A binder for this site has to cover the nonpolar and aromatic side chains of neighboring helices while accommodating the charged and polar groups among them, which are costly to bury without a partner. The target is a proteasome activator PA28 C-terminal domain-containing protein from Euteleosteomorpha.

Target sequence: SSLQAPLDIPIPDPPSEEEVRRQARLTVARPIAPKCGFIVSNERIAQLLGLVKPEIFAFRETMVNVTCWIHHLIPKIEDGNDFGVAIQEKILERIAAVQKKMDELLPNINKYLSERGDAVAKASKETHVMNYRSLVHEKDRDMFQEARVILLDIRSLYTELYDVINKNLDKVTNPKGEEKSSMY

The starting design is a helical minibinder of 91 residues: MNSKVVKLLFEAVDELIKKYKEKGKSQEISDGNLRMLGFFIMGGNKMSAQYIDKLIDDPEDRELLKKVADKNYSDEEKEKFLKELLKRLKN

A model of the two together, with the target as the first chain:
């Protein structure tokens, strides 16, 4: 999972019944149904996104170095044997897939902020329709889960790369040209 | 970082994983974090020191790993630091 386990960011609760009653007194002119109060920013999601961005940059920096090290560590294999190339291609495919998900995150963050803003505005205007407040919570849940999936994918890739590198380090330190070592 | 230093680093990561399993409950998440730390150190990632402080309990192990992560040390010096760390972890 993430750097801090567990990374379970709760969705903000609606205000208590006491808070709703206090705000209702502020709108005294006529009898109205209790409001659920104001919908605040989800600071837990902001904290999560602040953790995710540095990990994305660290991942990209590290993947450049890992690509170089794998290329350097896996010796060229003799005529007609493309084992090292096949391993590099698999690793680059995996790296690219995770990078693609990370590259999609930034536009999705912007979309989340915009759509959450619209949903909050709607929920604030139609204060007695709880479905609009539920929509805000669903957008928070979706953003939280997308960021969490990316962190998990990054961890899974590191584990996969760790295993590949360990299996191939003996080949670098024992230069007998053994072609059948387990590189996956 | 040359391949000899990388091999020693991953051996040290393996020993840290073993050490922390013996100290407490087996933690697949903790193992993944230690492997990630290995890659951060291998790549000279600027988050290495922060993660060393969070993940590594023993102050002397922390200092050795921070030296390995420090770009100002040569590969030969890093090899010495890792051999010292492995000696500490295997005792």
């Amino acid at each position: 999972s993430s750097l801090q386990a567990p990374l379970d960011i709760p969705i903000p609760d609606p205000p208590s019944e006491e808070e709703v009653r206090r705000q209702a007194r502020l709108t005294v002119a006529r009898p109205i149904a209790p409001k659920c109060g104001f919908i605040v920013s989800n600071e837990r999601i902001a904290q999560l996104l602040g953790l995710v961005k540095p990990e994305i940059f660290a991942f990209r920096e590290t993947m450049v170095n890992v690509t170089c090290w794998i290329h350097h560590l896996i010796p060229k294999i003799e005529d007609g044997n493309d084992f090292g190339v096949a391993i590099q291609e698999k690793i680059l495919e995996r790296i690219a897939a995770v990078q693609k998900k990370m590259d999609e995150l930034l536009p999705n963050i912007n979309k989340y902020l915009s759509e959450r803003g619209d949903a909050v505005a709607k929920a604030s205007k139609e204060t007695h329709v709880m479905n609009y407040r539920s929509l805000v919570h669903e957008k928070d849940r979706d953003m939280f889960q997308e960021a969490r999936v990316i962190l998990l994918d990054i961890r899974s890739l590191y584990t996969e790369l760790y295993d590949v590198i360990n299996k191939n380090l003996d080949k670098v330190t024992n230069p007998k040209g053994e072609e059948k070592s387990s590189m996956y | 970082m040359n391949s000899k230093v990388v091999k020693l680093l991953f051996e040290a990561v393996d020993e840290l994983i073993k050490k922390y399993k013996e100290k407490g409950k087996s933690q697949e998440i903790s193992d993944g974090n230690l492997r990630m730390l290995g890659f951060f150190i291998m790549g000279g990632n600027k988050m290495s020191a922060q993660y060393i402080d969070k993940l590594i309990d023993d102050p002397e192990d922390r200092e050795l790993l921070k030296k390995v992560a420090d770009k100002n040390y040569s590969d030969e010096e890093k090899e010495k630091f890792l051999k010292e760390l492995l000696k500490r972890l295997k005792n």

All structures and effects described here are computed, not measured, and come from comparing predicted interfaces.

## Phenylalanine 10 to lysine

Changing phenylalanine 10 to lysine, in helix 1 of the starting design, is predicted to diminish binding sharply. Phe10 rests against the target's Tyr162 and Ile165, and its backbone hydrogen-bonds to Tyr162. The mutant cannot be placed reliably on the target, perhaps because a flexible, charged chain is a poor substitute for a ring on this nonpolar patch.

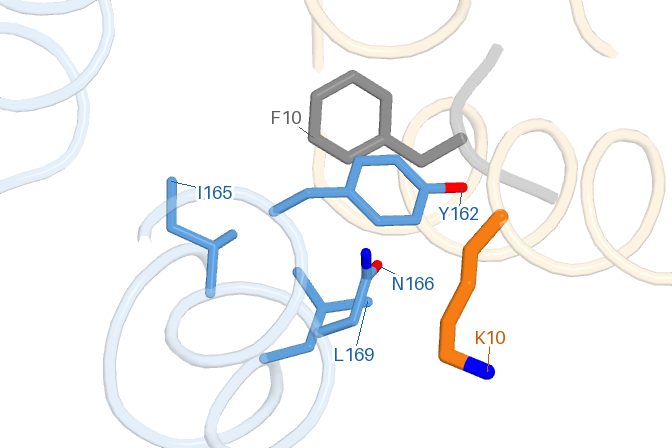
Phenylalanine 10 (gray) to lysine (orange), with target Tyr162, Ile165, Asn166 and Leu169 in blue. Here and below, any dashes link polar atoms that lie close in one sampled model; some don't hold up in repeat predictions, and the text doesn't count them.

## Methionine 36 to leucine

With methionine 36 changed to leucine in helix 2, the mutant is predicted to bind worse than the starting design. Met36 lies against the target's Leu3, Arg155 and Tyr158. No dependable binding geometry emerges for the mutant, so it is only an inference that branched leucine fits less well than the longer, more pliable methionine.

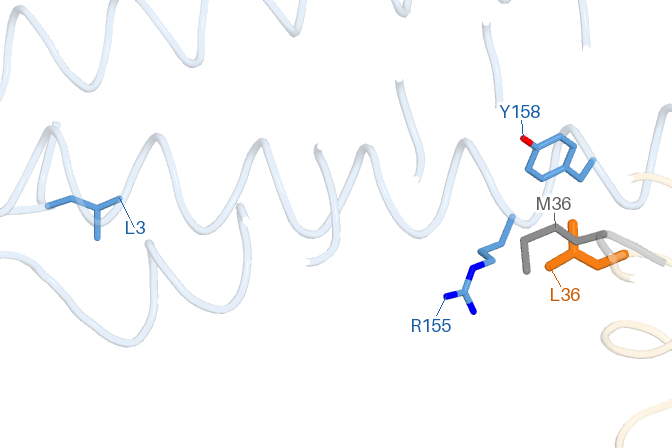
Methionine 36 to leucine, with target Leu3, Arg155 and Tyr158.

## Glycine 32 to alanine

The predicted effect of changing glycine 32 to alanine, also in helix 2, is positive. Gly32 only grazes the target's Thr159, whereas Ala32 packs against target Arg155, and binder Phe40 gains contact with target Thr62. The methyl group probably fills a small gap and may also steady the helix. This mutant becomes the best design so far.

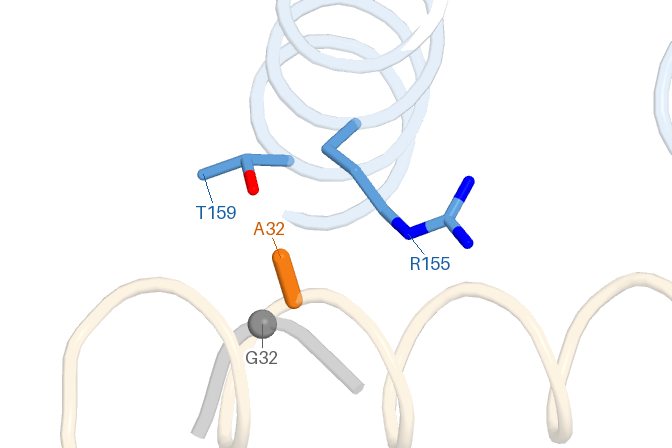
Glycine 32 to alanine, with target Arg155 and Thr159.

## Phenylalanine 40 to alanine

Predicted affinity is lower than for the best design so far when phenylalanine 40, in helix 2, is changed to alanine. The ring covers the target's Ala58 and Thr62, while alanine scarcely reaches Thr62. Lost packing is the likely cost, and Phe40 stays.

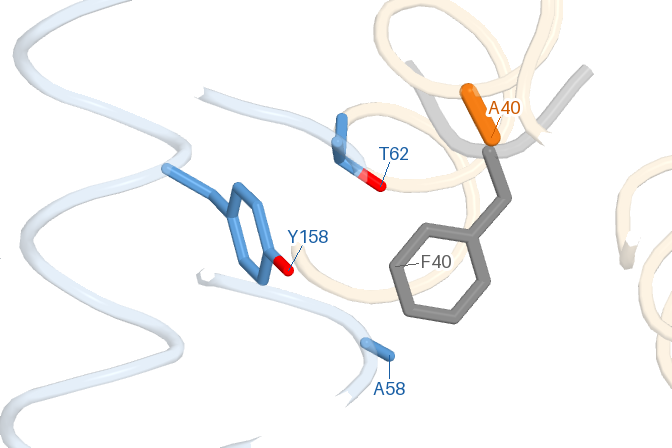
Phenylalanine 40 to alanine, with target Ala58, Thr62 and Tyr158.

## Arginine 35 to glycine

Changing arginine 35 to glycine in helix 2 is expected to reduce affinity. Arg35 lies across the target's Thr159 and Tyr162; glycine only brushes Tyr162, and binder Phe39 loses contact with target Tyr158. The binder's Lys7, Phe10 and Asp14 gain interactions with target Thr173, Leu169 and Asn166, respectively, but these apparently cannot offset the missing side chain and a possibly looser helix.

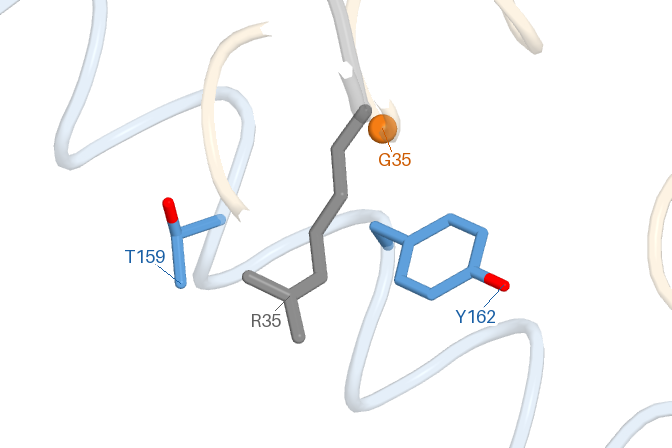
Arginine 35 to glycine, with target Thr159 and Tyr162.

## Phenylalanine 40 to valine

The change of phenylalanine 40 to valine has a negative predicted effect. Like alanine, valine gives up the target's Ala58 and hardly meets Thr62, although binder Val6 picks up target Leu169. Nonpolar character alone seems insufficient here without the reach of a ring.

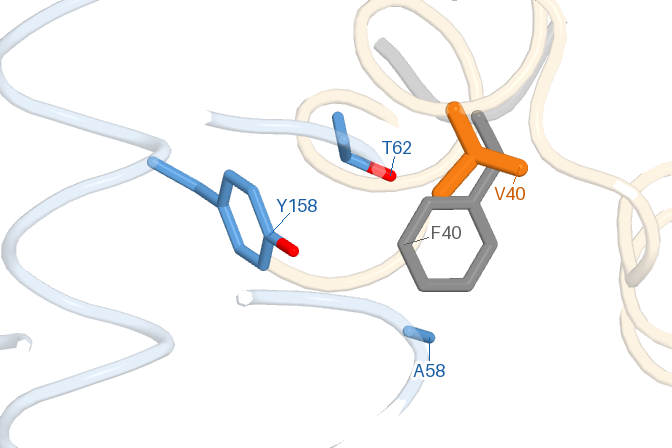
Phenylalanine 40 to valine, with target Ala58, Thr62 and Tyr158.

## Arginine 35 to isoleucine

Changing arginine 35 to isoleucine is predicted to boost binding. Isoleucine keeps the contacts with target Thr159 and Tyr162 and adds Tyr158. Elsewhere, binder Met47 gains target Pro54, while binder Phe40 loses target Thr62. Taken with the glycine mutant, this suggests that the position needs nonpolar bulk against the tyrosines and has no need of a charge. Ile35 is carried forward with Ala32.

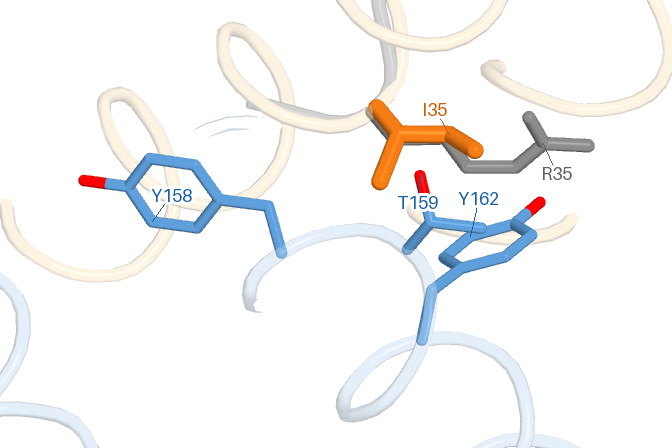
Arginine 35 to isoleucine, with target Tyr158, Thr159 and Tyr162.

## Tyrosine 51 to leucine

In helix 3, changing tyrosine 51 to leucine gives lower predicted affinity. Tyr51 both packs against and hydrogen-bonds to the target's Glu55. Leucine makes no lasting target contact, and binder Met47 loses target Pro54. A shorter side chain with no hydroxyl is plausibly a poor partner for a carboxylate, and Tyr51 is retained.

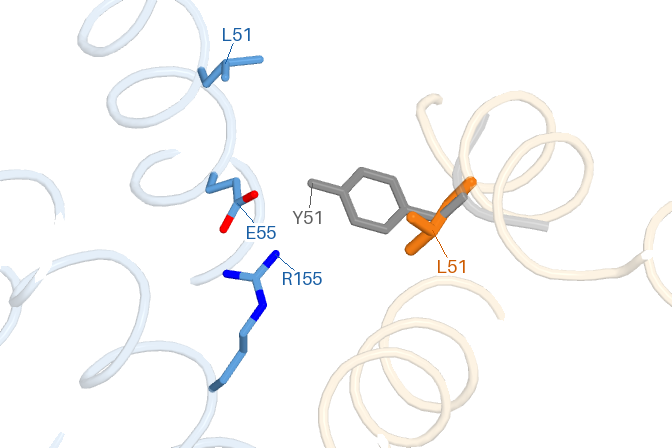
Binder tyrosine 51 to leucine, with the target's Leu51, Glu55 and Arg155.

## Isoleucine 17 to lysine

Changing isoleucine 17 to lysine in helix 1 is expected to enhance affinity. Ile17 has no persistent contact with the target, and lysine only skims its Tyr162. The binder's Ile29 and Phe39 gain packing with target Gln4 and Thr62, respectively, while binder Asn45 loses its hydrogen bond to Thr62. Lysine may suit a position at the watery rim, though its own contacts do not explain the gain. Lys17 joins the best design so far.

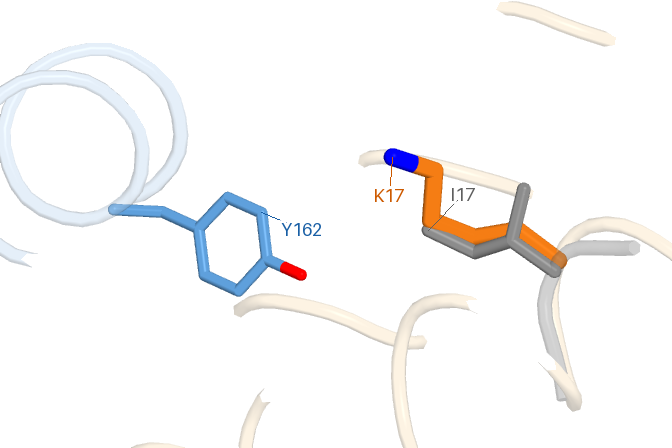
Isoleucine 17 to lysine, with target Tyr162.

## Phenylalanine 10 to leucine

The mutant that changes phenylalanine 10 to leucine is predicted to bind far worse. Leucine still meets the target's Tyr162 and Ile165 but loses the Asn166 contact and the backbone hydrogen bond to Tyr162. The salt bridge from binder Lys7 to target Asp170 also disappears, although binder Phe40 gains target Tyr158. Since lysine also fares badly, the size and flat shape of the ring probably help seat helix 1.

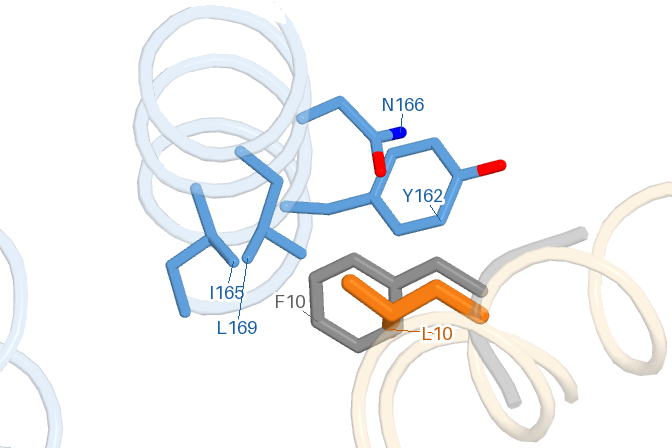
Phenylalanine 10 to leucine, with target Tyr162, Ile165, Asn166 and Leu169.

## Lysine 54 to isoleucine

Predicted affinity is higher after changing lysine 54 to isoleucine in helix 3. Lys54 makes only glancing contact with the target's Leu51, and isoleucine has no steady target partner. Binder Ile29 loses target Gln4, and binder Phe39 loses target Ile165, so the contacts do not account for the improvement. Ile54 is carried forward.

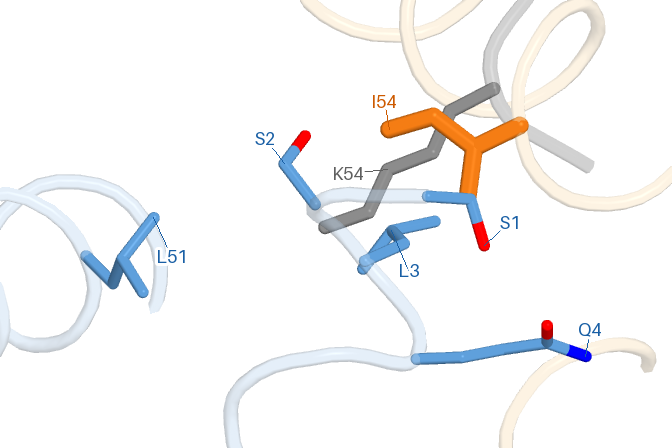
Lysine 54 to isoleucine, with target Ser1, Ser2, Leu3, Gln4 and Leu51.

## Phenylalanine 40 to tyrosine

Changing phenylalanine 40 to tyrosine leaves predicted affinity about the same. Either ring sits against the target's Ala58, and the hydroxyl adds no hydrogen bond to the target. Tyrosine seems to preserve the reach that alanine and valine lack. The best design so far keeps Phe40.

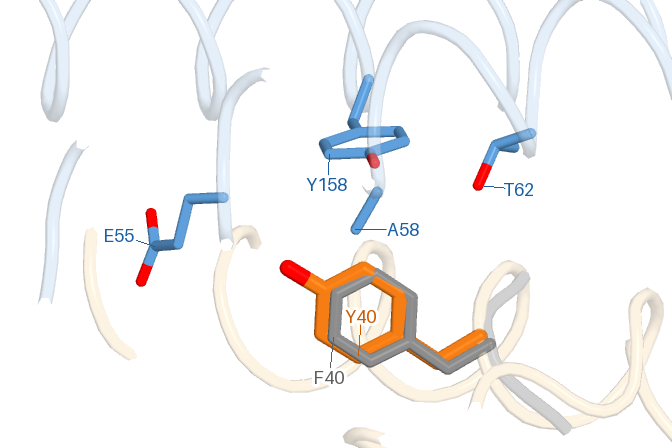
Phenylalanine 40 to tyrosine, with target Glu55, Ala58, Thr62 and Tyr158.

## Glutamine 27 to serine

The predicted effect of changing glutamine 27 to serine in helix 2 is roughly neutral. Neither polar side chain engages the target consistently, which fits this result. The change is not kept.

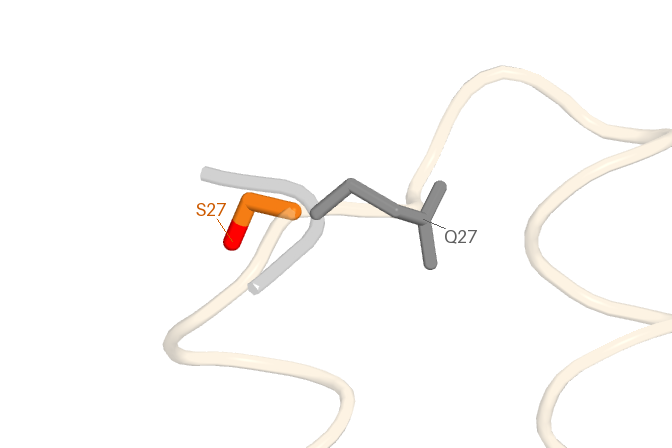
Glutamine 27 to serine, with no target residue near enough to be drawn.

## Valine 13 to serine

With valine 13 changed to serine in helix 1, the mutant is predicted to bind about as well as the best design so far. Both residues touch the target's Tyr162, suggesting that this contact does not require valine's methyl groups. Val13 remains.

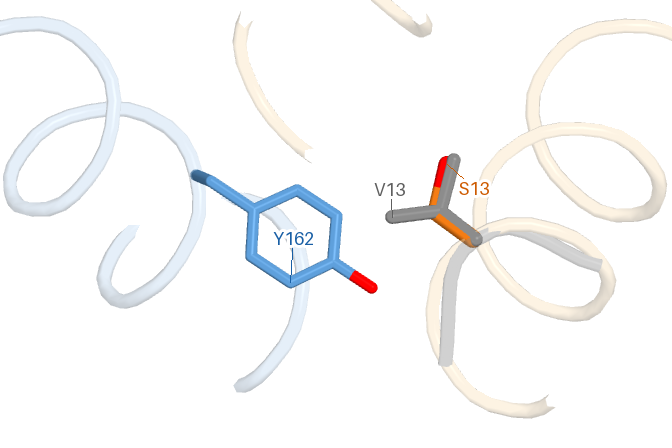
Valine 13 to serine, with target Tyr162.

## Isoleucine 35 to methionine

Changing isoleucine 35 to methionine is expected to make little difference to affinity. Methionine holds the target's Thr159 and Tyr162 but not Tyr158, while binder Phe39 regains target Ile165. Either sizeable nonpolar side chain appears to serve, so direct contact with Tyr158 may be dispensable at this position. Ile35 stays.

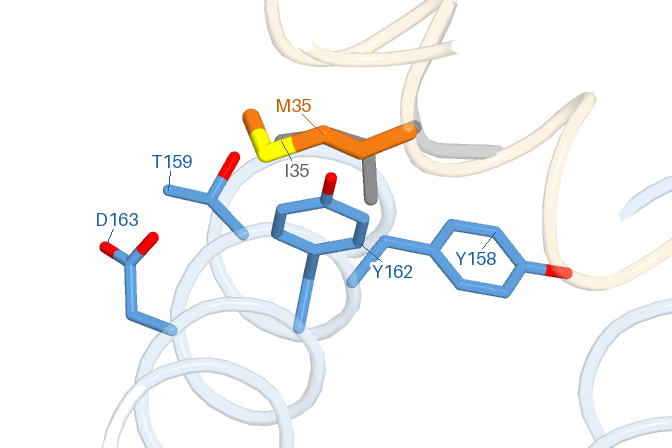
Isoleucine 35 to methionine, with target Tyr158, Thr159, Tyr162 and Asp163.

## Glutamine 50 to lysine

Predicted binding is essentially unaltered by changing glutamine 50 to lysine in helix 3. Neither residue forms a stable contact with the target, so the added charge presumably has little to act on. Gln50 is retained.

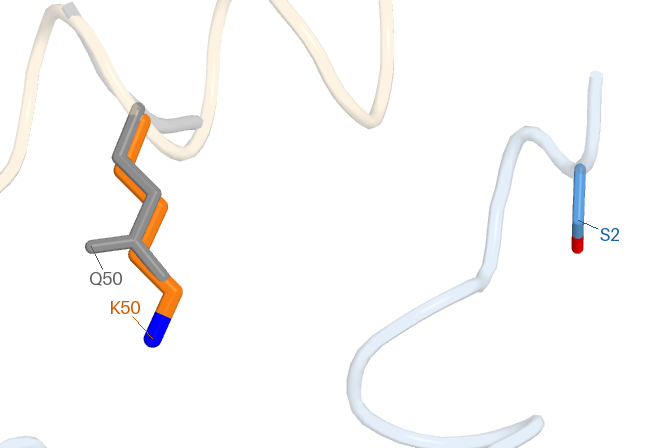
Glutamine 50 to lysine, with target Ser2.

## The best design and the preferences of the site

The best design overall combines glycine 32 to alanine, arginine 35 to isoleucine, isoleucine 17 to lysine and lysine 54 to isoleucine. It is predicted to bind far better than the starting design, and its interface is modelled with confidence.

Its sequence is: MNSKVVKLLFEAVDELKKKYKEKGKSQEISDANLIMLGFFIMGGNKMSAQYIDILIDDPEDRELLKKVADKNYSDEEKEKFLKELLKRLKN

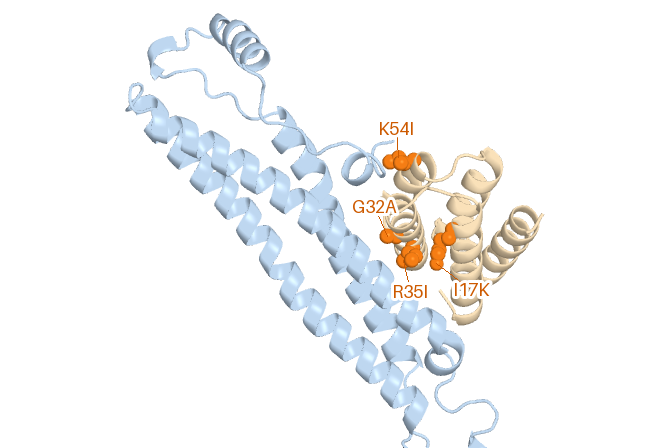
The whole final complex, with the target in pale blue, the binder in pale orange and the side chains that differ from the start as orange spheres.

The predictions favor a nonpolar core built around the target's Tyr158 and Tyr162. On the binder, this means phenylalanine at 10, alanine at 32, isoleucine or methionine at 35 and methionine at 36, with an aromatic ring at 40 reaching target Ala58. Binder Phe39, which is not varied, spans the target's Thr62, Val66, Tyr158, Leu161 and Tyr162.

Polar interactions border this core. Tyrosine is favored at binder position 51, where it hydrogen-bonds to target Glu55. The binder's Lys7, Asp14, Asn33 and Asn45 are modelled pairing with the target's Asp170, Tyr162, Arg155 and Glu61, respectively, although no mutant tests them directly. At the binder's periphery, Lys17 and Ile54 are favored for reasons the contacts leave open, and positions 13, 27 and 50 tolerate the changes tried.

The predictions argue against lysine or leucine at 10, glycine at 35, small side chains at 40, and leucine at 36 or 51. At this site, a nonpolar side chain appears to help at the interface only when it also has the shape and reach to meet the target.